The surface this nanobody covers on Stefin-2, a cystatin-family protein, runs from an N-terminal helix across a sheet of valine, leucine and tyrosine side chains to loops bearing charged residues.

Target sequence: MTEYTRKIKGGLSEARPATSEIQEIADKVRPLLEEKTNEKYEKFKAIEYKVQVVQGLNYFIKMNVGRGCYLHINVLSGISSENDLELTGYQTNKAKNDELTYF

Starting binder sequence: EVQLVESGGGVVQPGGSLRLSCAASGFTSKYTLMSWVRQAPGKGPEWVSSIIVKINFGLYADSVKGRFTISRDNSKNTLYLQMNSLRPEDTALYYCAKETLARLGGADYSSQGTLVTVSS

Predicted complex (target, then binder):
């Protein structure tokens, strides 16, 4: 039992194209991101993501914010409700082809 | 009360395909991990694949990557396992299990199992 659980936990996934579910997550943390970066993004499109299973889900999402600009956000989703999202970090000034990493 | 009912097992030749289904009822939580686990005769349980329900994201054991695909019907709360390029070592009782992301390490619920036999 515990052996296969360890295979699920802890690893950062391969990158996958963003889905509507990932866009919803990004949209929920968007106001806080805009406050922290002091920006009002006209475009806020999730491009791809990686996910890590913890006691919850830890997302790393690449966002296209327009004008050839990208940023990476880290969002921690808790286990109890959709209101349990935390913007835990971000990296601005990313290029389109910059790889999502743990941060 | 949670119920998991699987189907789709049978006998198939090596190289063949089968699709397993697991109908789930009694829960709707997005914070669920659903899994396929198999047990070959005389062996312990082996994790095959899981899906993170909230984001429809599949995870696979190395032994089945590229051959098996886990999926879920968003409207029916039904879990699937598409098994392609089957090998004799895939012969096992396959069952589905449900657990919450908060309590990884043991399924909250599991089904009884459906037998898959891959014979040459």
């Amino acid at each position: 039992m515990t052996e296969y659980t360890r295979k699920i936990k802890g690893g950062l996934s391969e990158a996958r194209p963003a889905t509507s579910e990932i866009q919803e997550i990004a949209d929920k943390v968007r106001p806080l991101l805009e406050e922290k970066t002091n920006e009002k993004y006209e475009k806020f499109k999730a491009i791809e993501y990686k996910v890590q299973v913890v006691q919850g889900l830890n997302y790393f999402i690449k966002m296209n914010v327009g004008r050839g600009c990208y940023l990476h956000i880290n969002v921690l989703s808790g286990i109890s409700s959709e209101n349990d999202l935390e913007l835990t970090g971000y990296q601005t000034n990313k290029a389109k082809n910059d790889e999502l990493t743990y941060f | 009360e949670v119920q998991l009912v699987e189907s789709g097992g049978g006998v198939v030749q090596p190289g063949g395909s089968l699709r397993l289904s697991c109908a789930a009822s009694g829960f709707t939580s997005k914070y669920t991990l659903m899994s396929w686990v198999r047990q070959a005769p005389g062996k312990g349980p082996e994790w095959v694949s899981s899906i993170i329900v909230k984001i429809n994201f599949g995870l696979y054991a190395d032994s089945v990557k590229g051959r098996f695909t886990i999926s879920r019907d968003n409207s029916k709360n039904t879990l699937y396992l598409q098994m392609n390029s089957l090998r004799p070592e895939d012969t096992a009782l396959y069952y589905c299990a449900k657990e919450t992301l908060a309590r990884l390490g043991g399924a909250d619920y599991s089904s009884q199992g459906t037998l898959v036999t891959v014979s040459s």

Every structure here is computed, and every binding effect is a prediction rather than a measurement. Numbering is sequential along each chain, with no antibody scheme. Each candidate makes substitutions in the baseline, the best binder so far, and they are carried forward only if it becomes the new baseline.

Problem: In the binder's first binding loop, CDR1, is p.Tyr31Met predicted to bind worse than the starting design?

Solution: No, better, and it becomes the baseline. Tyr31 lies against target Ile79 and Ser81, hydrogen bonding to the latter's backbone. With methionine the pose shifts, and the side chain meets target Gly56, Leu57 and Glu82. Binder Lys30 loses its salt bridge to target Glu82, but binder Ser29 gains a hydrogen bond there, and binder Leu101 pairs backbones with target Gly56. A flexible hydrophobic chain may permit this reseating.

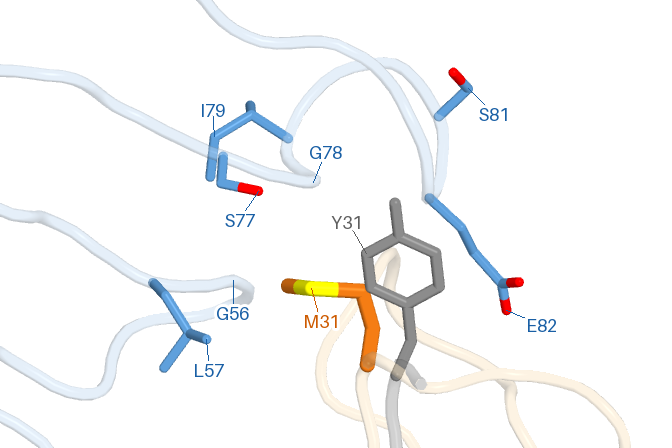
Here p.Tyr31Met appears with the old side chain gray, the new one orange, and target residues including Gly56, Leu57 and Glu82 blue. These views use one predicted model apiece and draw its polar contacts as dashes; the text follows the consensus of the predictions, so the two can differ.

Problem: Rate p.Gly58Tyr + p.Glu99Tyr + p.Leu101Thr, spanning CDR2 and CDR3: does it help, hurt or leave predicted binding alone?

Solution: It hurts predicted binding greatly. In the baseline, Gly58 makes a backbone hydrogen bond to target Arg16, Glu99 engages target Thr5 and Lys9, and Leu101 rests on target Leu57. The candidate has no reliable pose, so we cannot apportion blame.

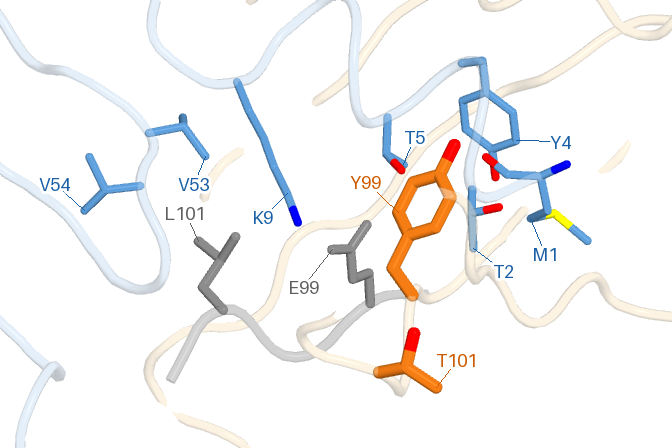
Overlaid on the baseline pose, p.Glu99Tyr + p.Leu101Thr appears near target Thr5, Lys9 and Val53.

Problem: Might p.Glu99Phe + p.Ala102Arg, both in CDR3, be expected to bind more poorly?

Solution: Yes, poorer binding is expected. Phenylalanine touches target Tyr4 and Ile8 but forfeits glutamate's hydrogen bond to target Thr5 and salt bridge to target Lys9. Ala102 sits against target Gly78 and Glu82, whereas arginine only grazes target Gln55, Ile79 and Ser80. Either change could contribute.

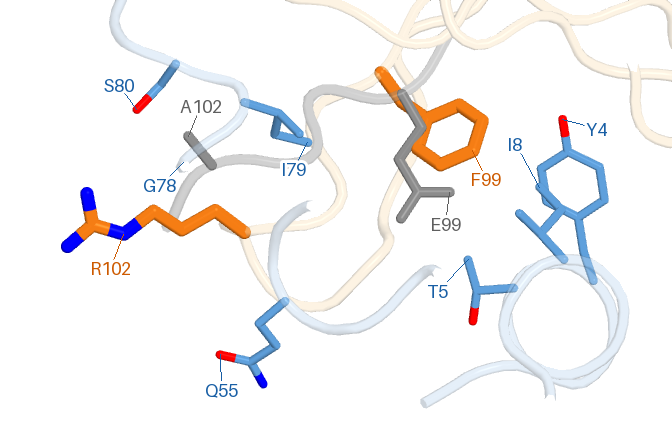
The pair p.Glu99Phe + p.Ala102Arg is shown with target Tyr4, Ile8 and Ile79.

Problem: Does p.Ser50Trp + p.Glu99Gln + p.Leu101Tyr strengthen the binder's modelled hold?

Solution: No, predicted binding gets far weaker, and the pose is uncertain. Ser50, just before CDR2, only brushes target Ile8. Tryptophan there, or tyrosine against target Leu57, may crowd the interface, while glutamine lacks the charge that pairs with target Lys9.

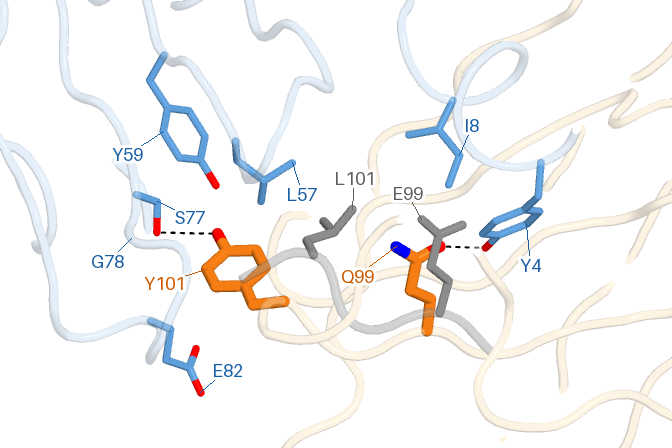
Target Tyr4, Ile8 and Leu57 accompany p.Glu99Gln + p.Leu101Tyr.

Problem: What impact does p.Glu99Phe alone have on computed binding strength?

Solution: Computed strength decreases. The ring meets target Met1 and Tyr4, but the polar links to target Thr5 and Lys9 disappear, as do the binder's backbone hydrogen bonds to target Arg16 and Gly56. Nonpolar contact apparently cannot replace an acid beside this helix.

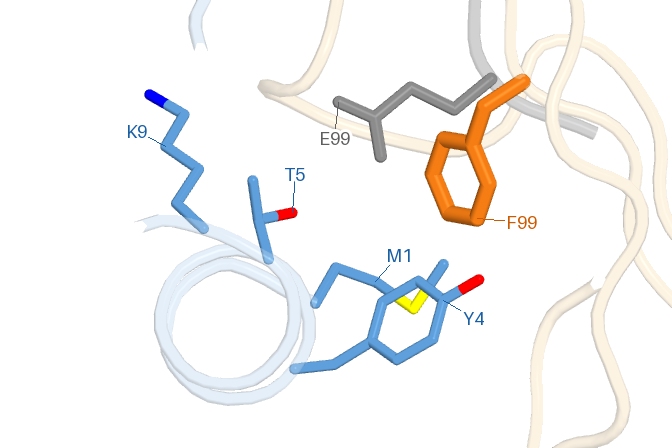
The substitution p.Glu99Phe is drawn among target Met1, Tyr4, Thr5 and Lys9.

Problem: The claim is that p.Met31Leu + p.Lys54His and the baseline should bind about equally. True or false?

Solution: False; the candidate is predicted to bind worse. In CDR2, histidine trades lysine's contact with target Leu57 for a hydrogen bond to target Tyr59. Leu31 merely skims target Leu57, Ser77 and Gly78, suggesting that a branched chain fits less snugly than methionine, though neither substitution is isolated.

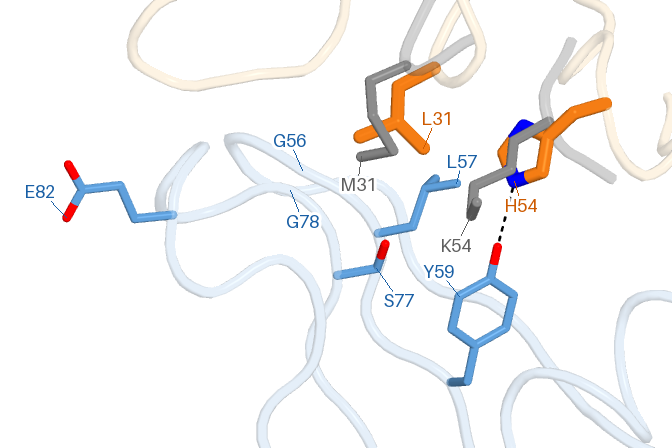
This view shows p.Met31Leu + p.Lys54His with target Leu57, Tyr59 and Glu82.

Problem: Is p.Leu101His a worse binder than the baseline in the predictions?

Solution: Yes, it is predicted to be far worse, with no dependable pose. Leucine lies on target Leu57 while its backbone bonds to target Gly56. Since this substitution stands alone, we can infer that a polar ring suits that hydrophobic spot poorly.

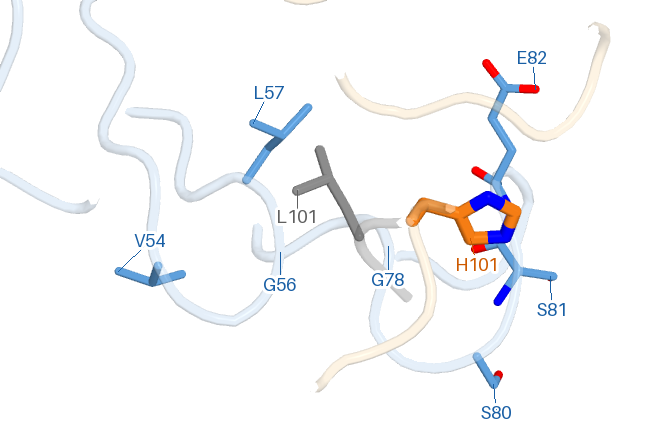
Target Gly56, Leu57 and Glu82 are drawn around p.Leu101His.

Problem: Rate p.Met31Gly for predicted binding: helpful, harmful or neutral?

Solution: Harmful, in the model. Methionine bears on target Gly56, Leu57 and Glu82, whereas glycine hardly reaches the last of these. The pose moves, and although binder Glu99 gains a hydrogen bond to target Tyr4, binder Ser29, Leu33 and Gly58 lose their links to target Glu82, Ile8 and Arg16, respectively. The methionine side chain seems to help seat the whole binder.

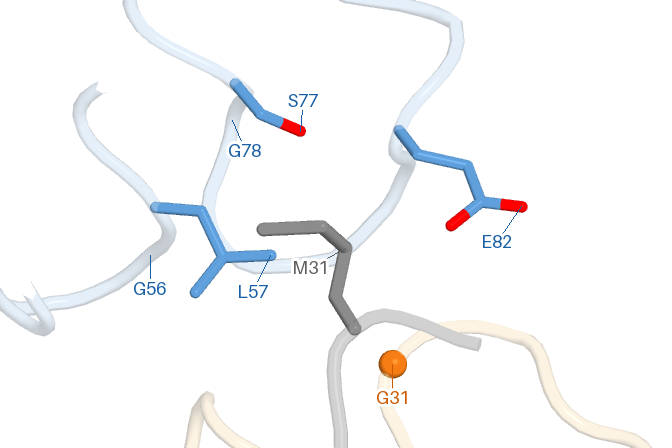
The substitution p.Met31Gly is seen beside target Gly56, Leu57 and Glu82.

Problem: Might we expect p.Leu101Val + p.Leu104Val to bind the target more poorly?

Solution: Yes, we expect poorer binding. The binder settles differently, and Val101 still touches target Gly56 and Leu57 but lacks leucine's backbone hydrogen bond. Further along CDR3, Leu104 reaches target Gln55, whereas Val104 finds no lasting partner. Both positions stay hydrophobic, so length or shape probably matters too.

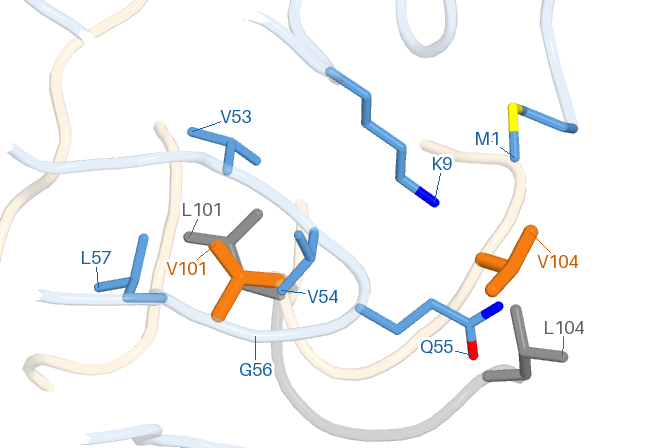
Here p.Leu101Val + p.Leu104Val appears with target Gln55, Gly56 and Leu57.

Problem: Does p.Leu33Val + p.Ile55Trp + p.Ala102Gln tighten the predicted grip on the target?

Solution: No, predicted binding gets much weaker. In the baseline, Leu33 of CDR1 rests on target Ile8, Ile55 of CDR2 on target Val51 and Tyr59, and Ala102 on target Gly78 and Glu82. Valine may fall short of the helix and tryptophan may crowd the sheet, but without a trustworthy pose these remain guesses.

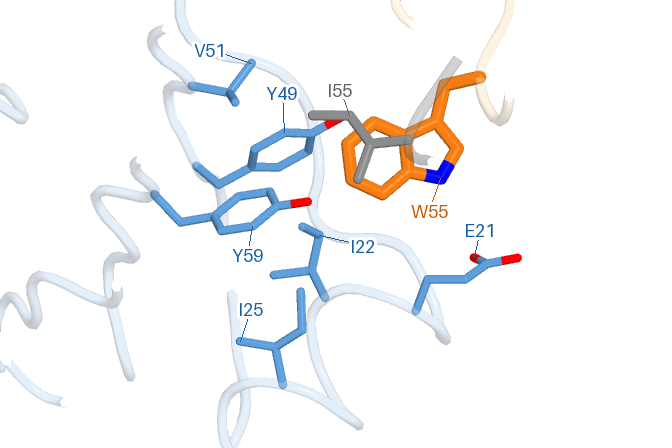
The substitution p.Ile55Trp is shown with target Ile22, Tyr49, Val51 and Tyr59.

Problem: Identify the impact of p.Leu33Val + p.Phe57Tyr + p.Gly58Met on modelled binding strength.

Solution: Modelled strength decreases sharply. Binder Phe57, in CDR2, nestles among target Ser13, Arg16, Tyr49 and Val51, next to the backbone bond from Gly58 to that arginine. An added hydroxyl and a long neighbouring side chain might disturb this corner, and Leu33 is again shortened beside target Ile8. No clear pose emerges to separate these possibilities.

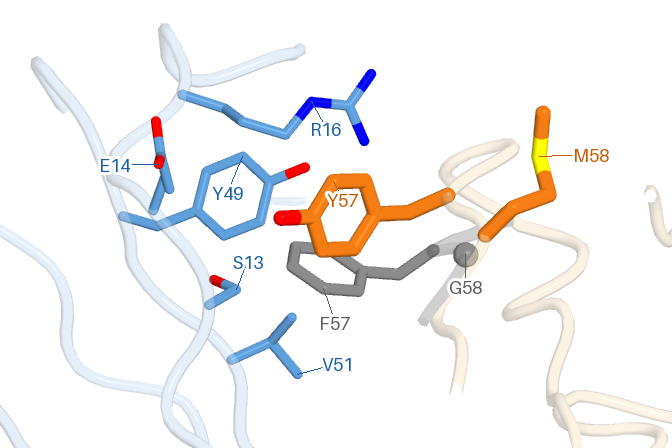
Target Ser13, Arg16, Tyr49 and Val51 are drawn with p.Phe57Tyr + p.Gly58Met.

Problem: The claim is that p.Leu33Thr + p.Ala102Val + p.Asp108Arg should bind about as well as the baseline. True or false?

Solution: False; it is predicted to bind far worse. Threonine offers target Ile8 less hydrophobic surface than leucine, and valine adds branching beside target Gly78 and Glu82. Arginine reverses the charge at CDR3's Asp108, which scarcely meets target Thr2. The candidate cannot be placed reliably, so the cause stays open.

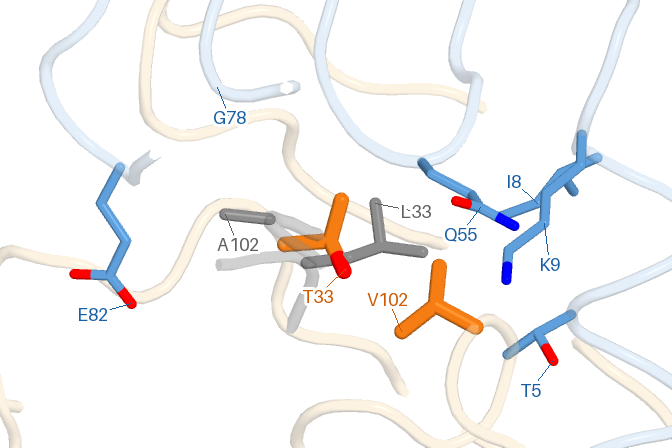
Laid onto the baseline pose, p.Leu33Thr + p.Ala102Val appears near target Ile8, Gly78 and Glu82.

Problem: Is p.Lys54Ala + p.Phe57His + p.Ala102Arg predicted to be worse at binding than the baseline?

Solution: No, it is predicted to be better, and all three substitutions enter the baseline. His57 keeps phenylalanine's packing against target Arg16, Tyr49 and Val51 and adds hydrogen bonds to the first two. Ala54 gives up most of lysine's contact with target Leu57, and Arg102 only brushes target Gln55, Gly78 and Glu82. Elsewhere, binder Met31, Ile52 and Ile55 pick up target Gly78, Val51 and Ile22, respectively. A small ring that also forms hydrogen bonds is a plausible explanation, but it is not tested alone.

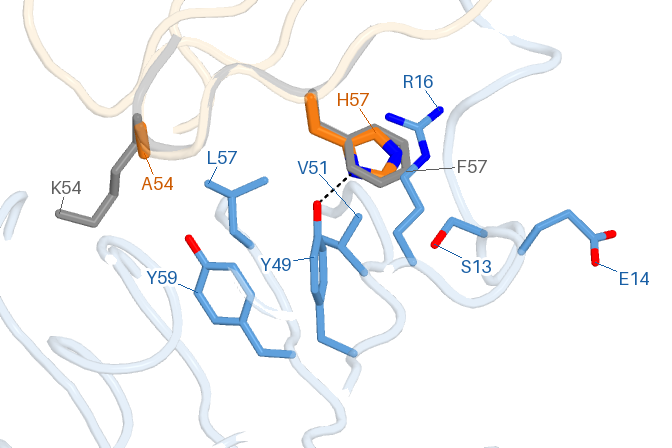
This view shows p.Lys54Ala + p.Phe57His with target Arg16, Tyr49, Val51 and Leu57.

Problem: Rate p.Leu33Thr + p.Glu99Asp + p.Arg103Lys: should it help, hurt or be neutral?

Solution: It hurts predicted binding badly, leaving no credible pose. Leu33 now lies against target Thr5 and Ile8, Glu99 bonds to target Thr5 and Lys9, and Arg103 of CDR3 skims target Gln55, Gly78 and Ile79. Every charge is conserved, so the shorter reach of aspartate or the loss of leucine's packing may be responsible.

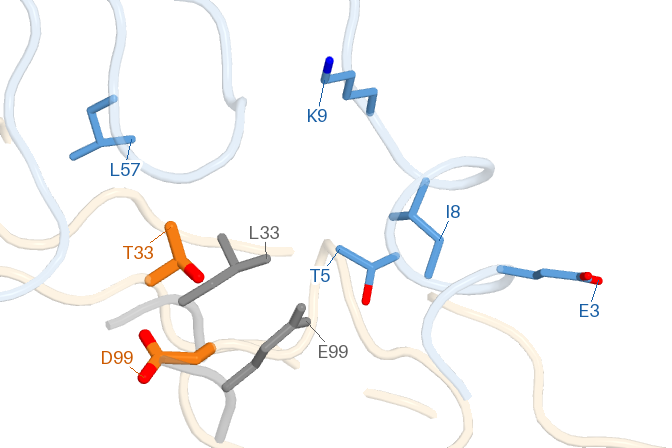
The pair p.Leu33Thr + p.Glu99Asp is drawn beside target Thr5, Ile8 and Lys9.

Problem: Might p.Leu33Asn + p.Leu101Ile + p.Arg103Pro be expected to bind more poorly?

Solution: Yes, far poorer binding is expected. Asparagine puts an amide where leucine meets target Thr5 and Ile8, and isoleucine moves the branch point of a side chain resting on target Val53 and Leu57. Arg103 makes only glancing contact, but proline could reshape its loop. The pose is too uncertain to tell which matters.

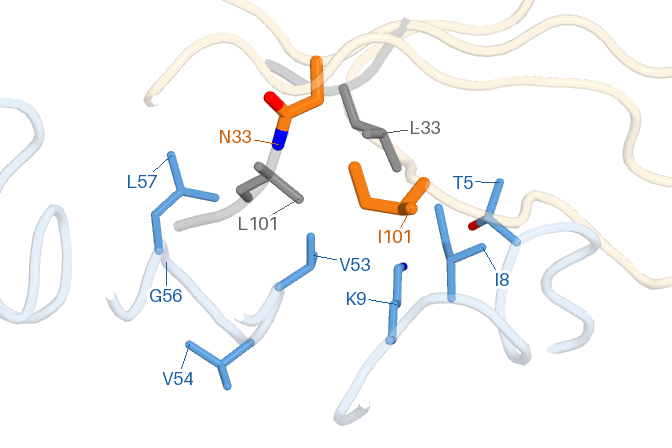
Superposed on the baseline pose, p.Leu33Asn + p.Leu101Ile is shown with target Ile8, Val53 and Leu57.

Problem: Does p.Gly58Asp + p.Ala107Pro strengthen the binder's computed hold on the target?

Solution: Yes, it strengthens predicted binding greatly, and both substitutions join the baseline. Asp58 keeps the backbone hydrogen bond to target Arg16 and adds a salt bridge to it. Binder Leu33, Trp47 and Tyr60 gain contacts with the helix at target Tyr4, Glu3 and Lys7, while binder Met31, Val37 and Ile52 let go of target Gly78, Tyr4 and Val51. Neither alanine nor proline at 107 has a steady partner. The new charge pair is the likelier reason, although proline could contribute by stiffening CDR3.

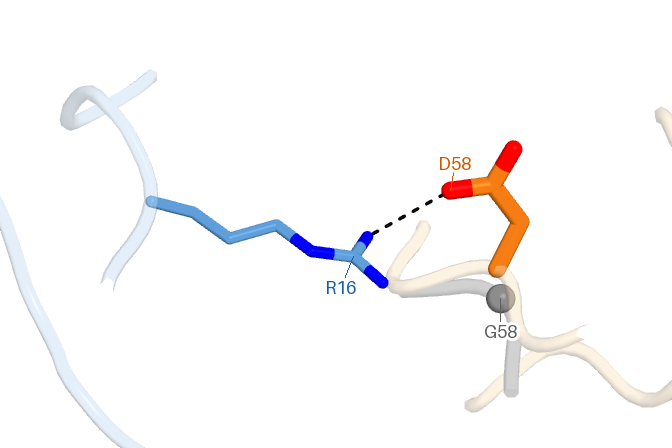
The substitution p.Gly58Asp appears with target Arg16.

Problem: Identify the impact of p.Ile52Phe + p.Asp58Ser + p.Leu101Asp on predicted binding strength.

Solution: Predicted strength falls steeply, and the binder has no dependable placement. In the baseline, Ile52 of CDR2 and Leu101 both lean on target Leu57, where a larger ring or an acid would probably sit poorly. Serine also cannot form aspartate's salt bridge to target Arg16. Any of the three could be costly.

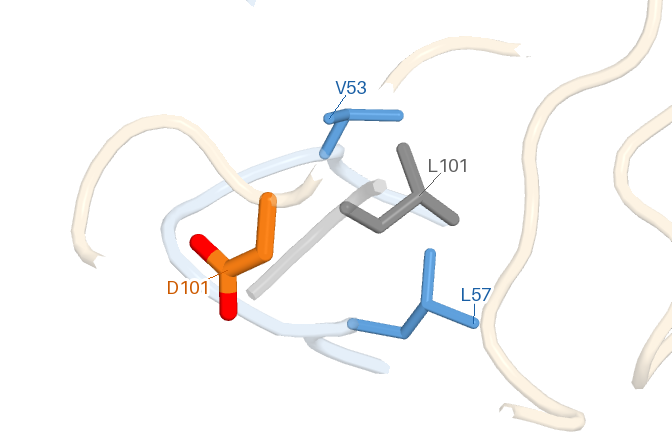
Overlaid on the baseline pose, p.Leu101Asp is drawn near target Val53 and Leu57.

Problem: The claim is that p.Ser29His + p.Ile55Tyr + p.His57Asp and the baseline should bind about equally. True or false?

Solution: False; the candidate is computed to bind far worse. Ser29 of CDR1 hydrogen bonds to target Glu82, Ile55 fits among target Glu21, Ile22, Tyr49, Val51 and Tyr59, and His57 lies on target Arg16, Tyr49 and Val51. Tyrosine may overfill its niche, and aspartate removes a ring, perhaps a greater loss than attraction to the arginine can repay. With no reliable pose, we cannot single out a substitution.

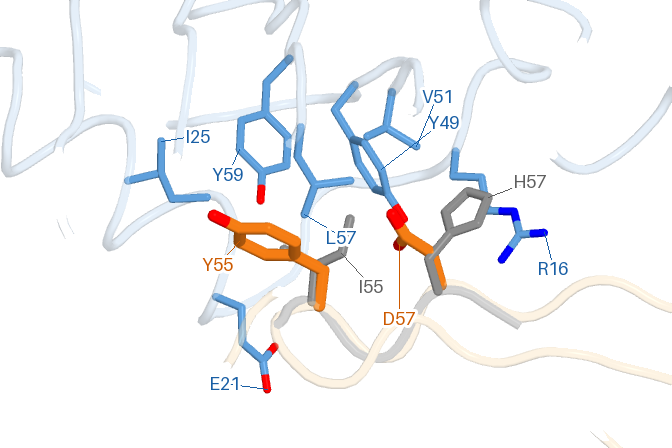
Laid onto the baseline pose, p.Ile55Tyr + p.His57Asp appears among target Arg16, Tyr49, Val51 and Tyr59.

The best design overall carries p.Tyr31Met + p.Lys54Ala + p.Phe57His + p.Gly58Asp + p.Ala102Arg + p.Ala107Pro. It is predicted to bind far better than the starting design, and its interface is modelled with confidence.

Final binder sequence: EVQLVESGGGVVQPGGSLRLSCAASGFTSKMTLMSWVRQAPGKGPEWVSSIIVAINHDLYADSVKGRFTISRDNSKNTLYLQMNSLRPEDTALYYCAKETLRRLGGPDYSSQGTLVTVSS

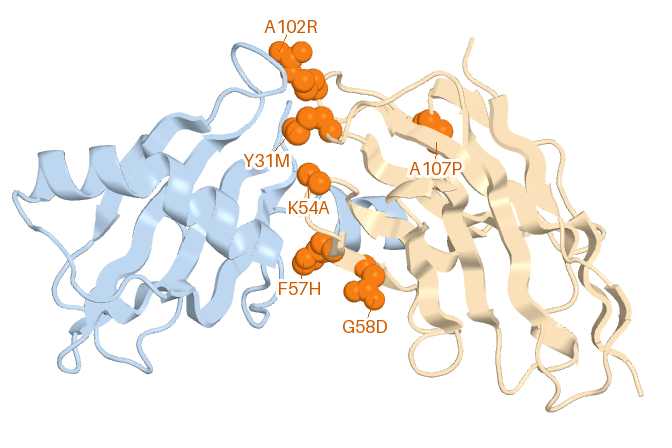
The whole final complex shows the target in pale blue and the binder in pale orange, with side chains that differ from the start as orange spheres.

What does this target want from a binder? Along its N-terminal helix, the predictions favor hydrophobic cover for target Ile8, supplied by binder Leu33, Trp47 and Leu59, and a glutamate at binder position 99 that reaches target Lys9. Over the sheet, they favor medium-sized nonpolar side chains: binder Met31, Ile52 and Leu101 around target Leu57, and binder Ile55 against target Val51 and Tyr59.

At the edges, the predictions favor polar partners. Binder His57 hydrogen bonds to target Tyr49, and binder Asp58 pairs with target Arg16, though each arrives alongside other substitutions. In the final model, binder Ser29 bonds to target Glu82, and binder Arg102 to the backbone of target Gly78, Ile79 and Ser80.

The clearest things to avoid, each tested alone, are glycine at binder position 31, phenylalanine at 99 and histidine at 101. More tentatively, since the evidence comes from combinations, the predictions disfavor shortening Leu33, putting large rings at 55, and even conservative replacements of Glu99 or Leu101.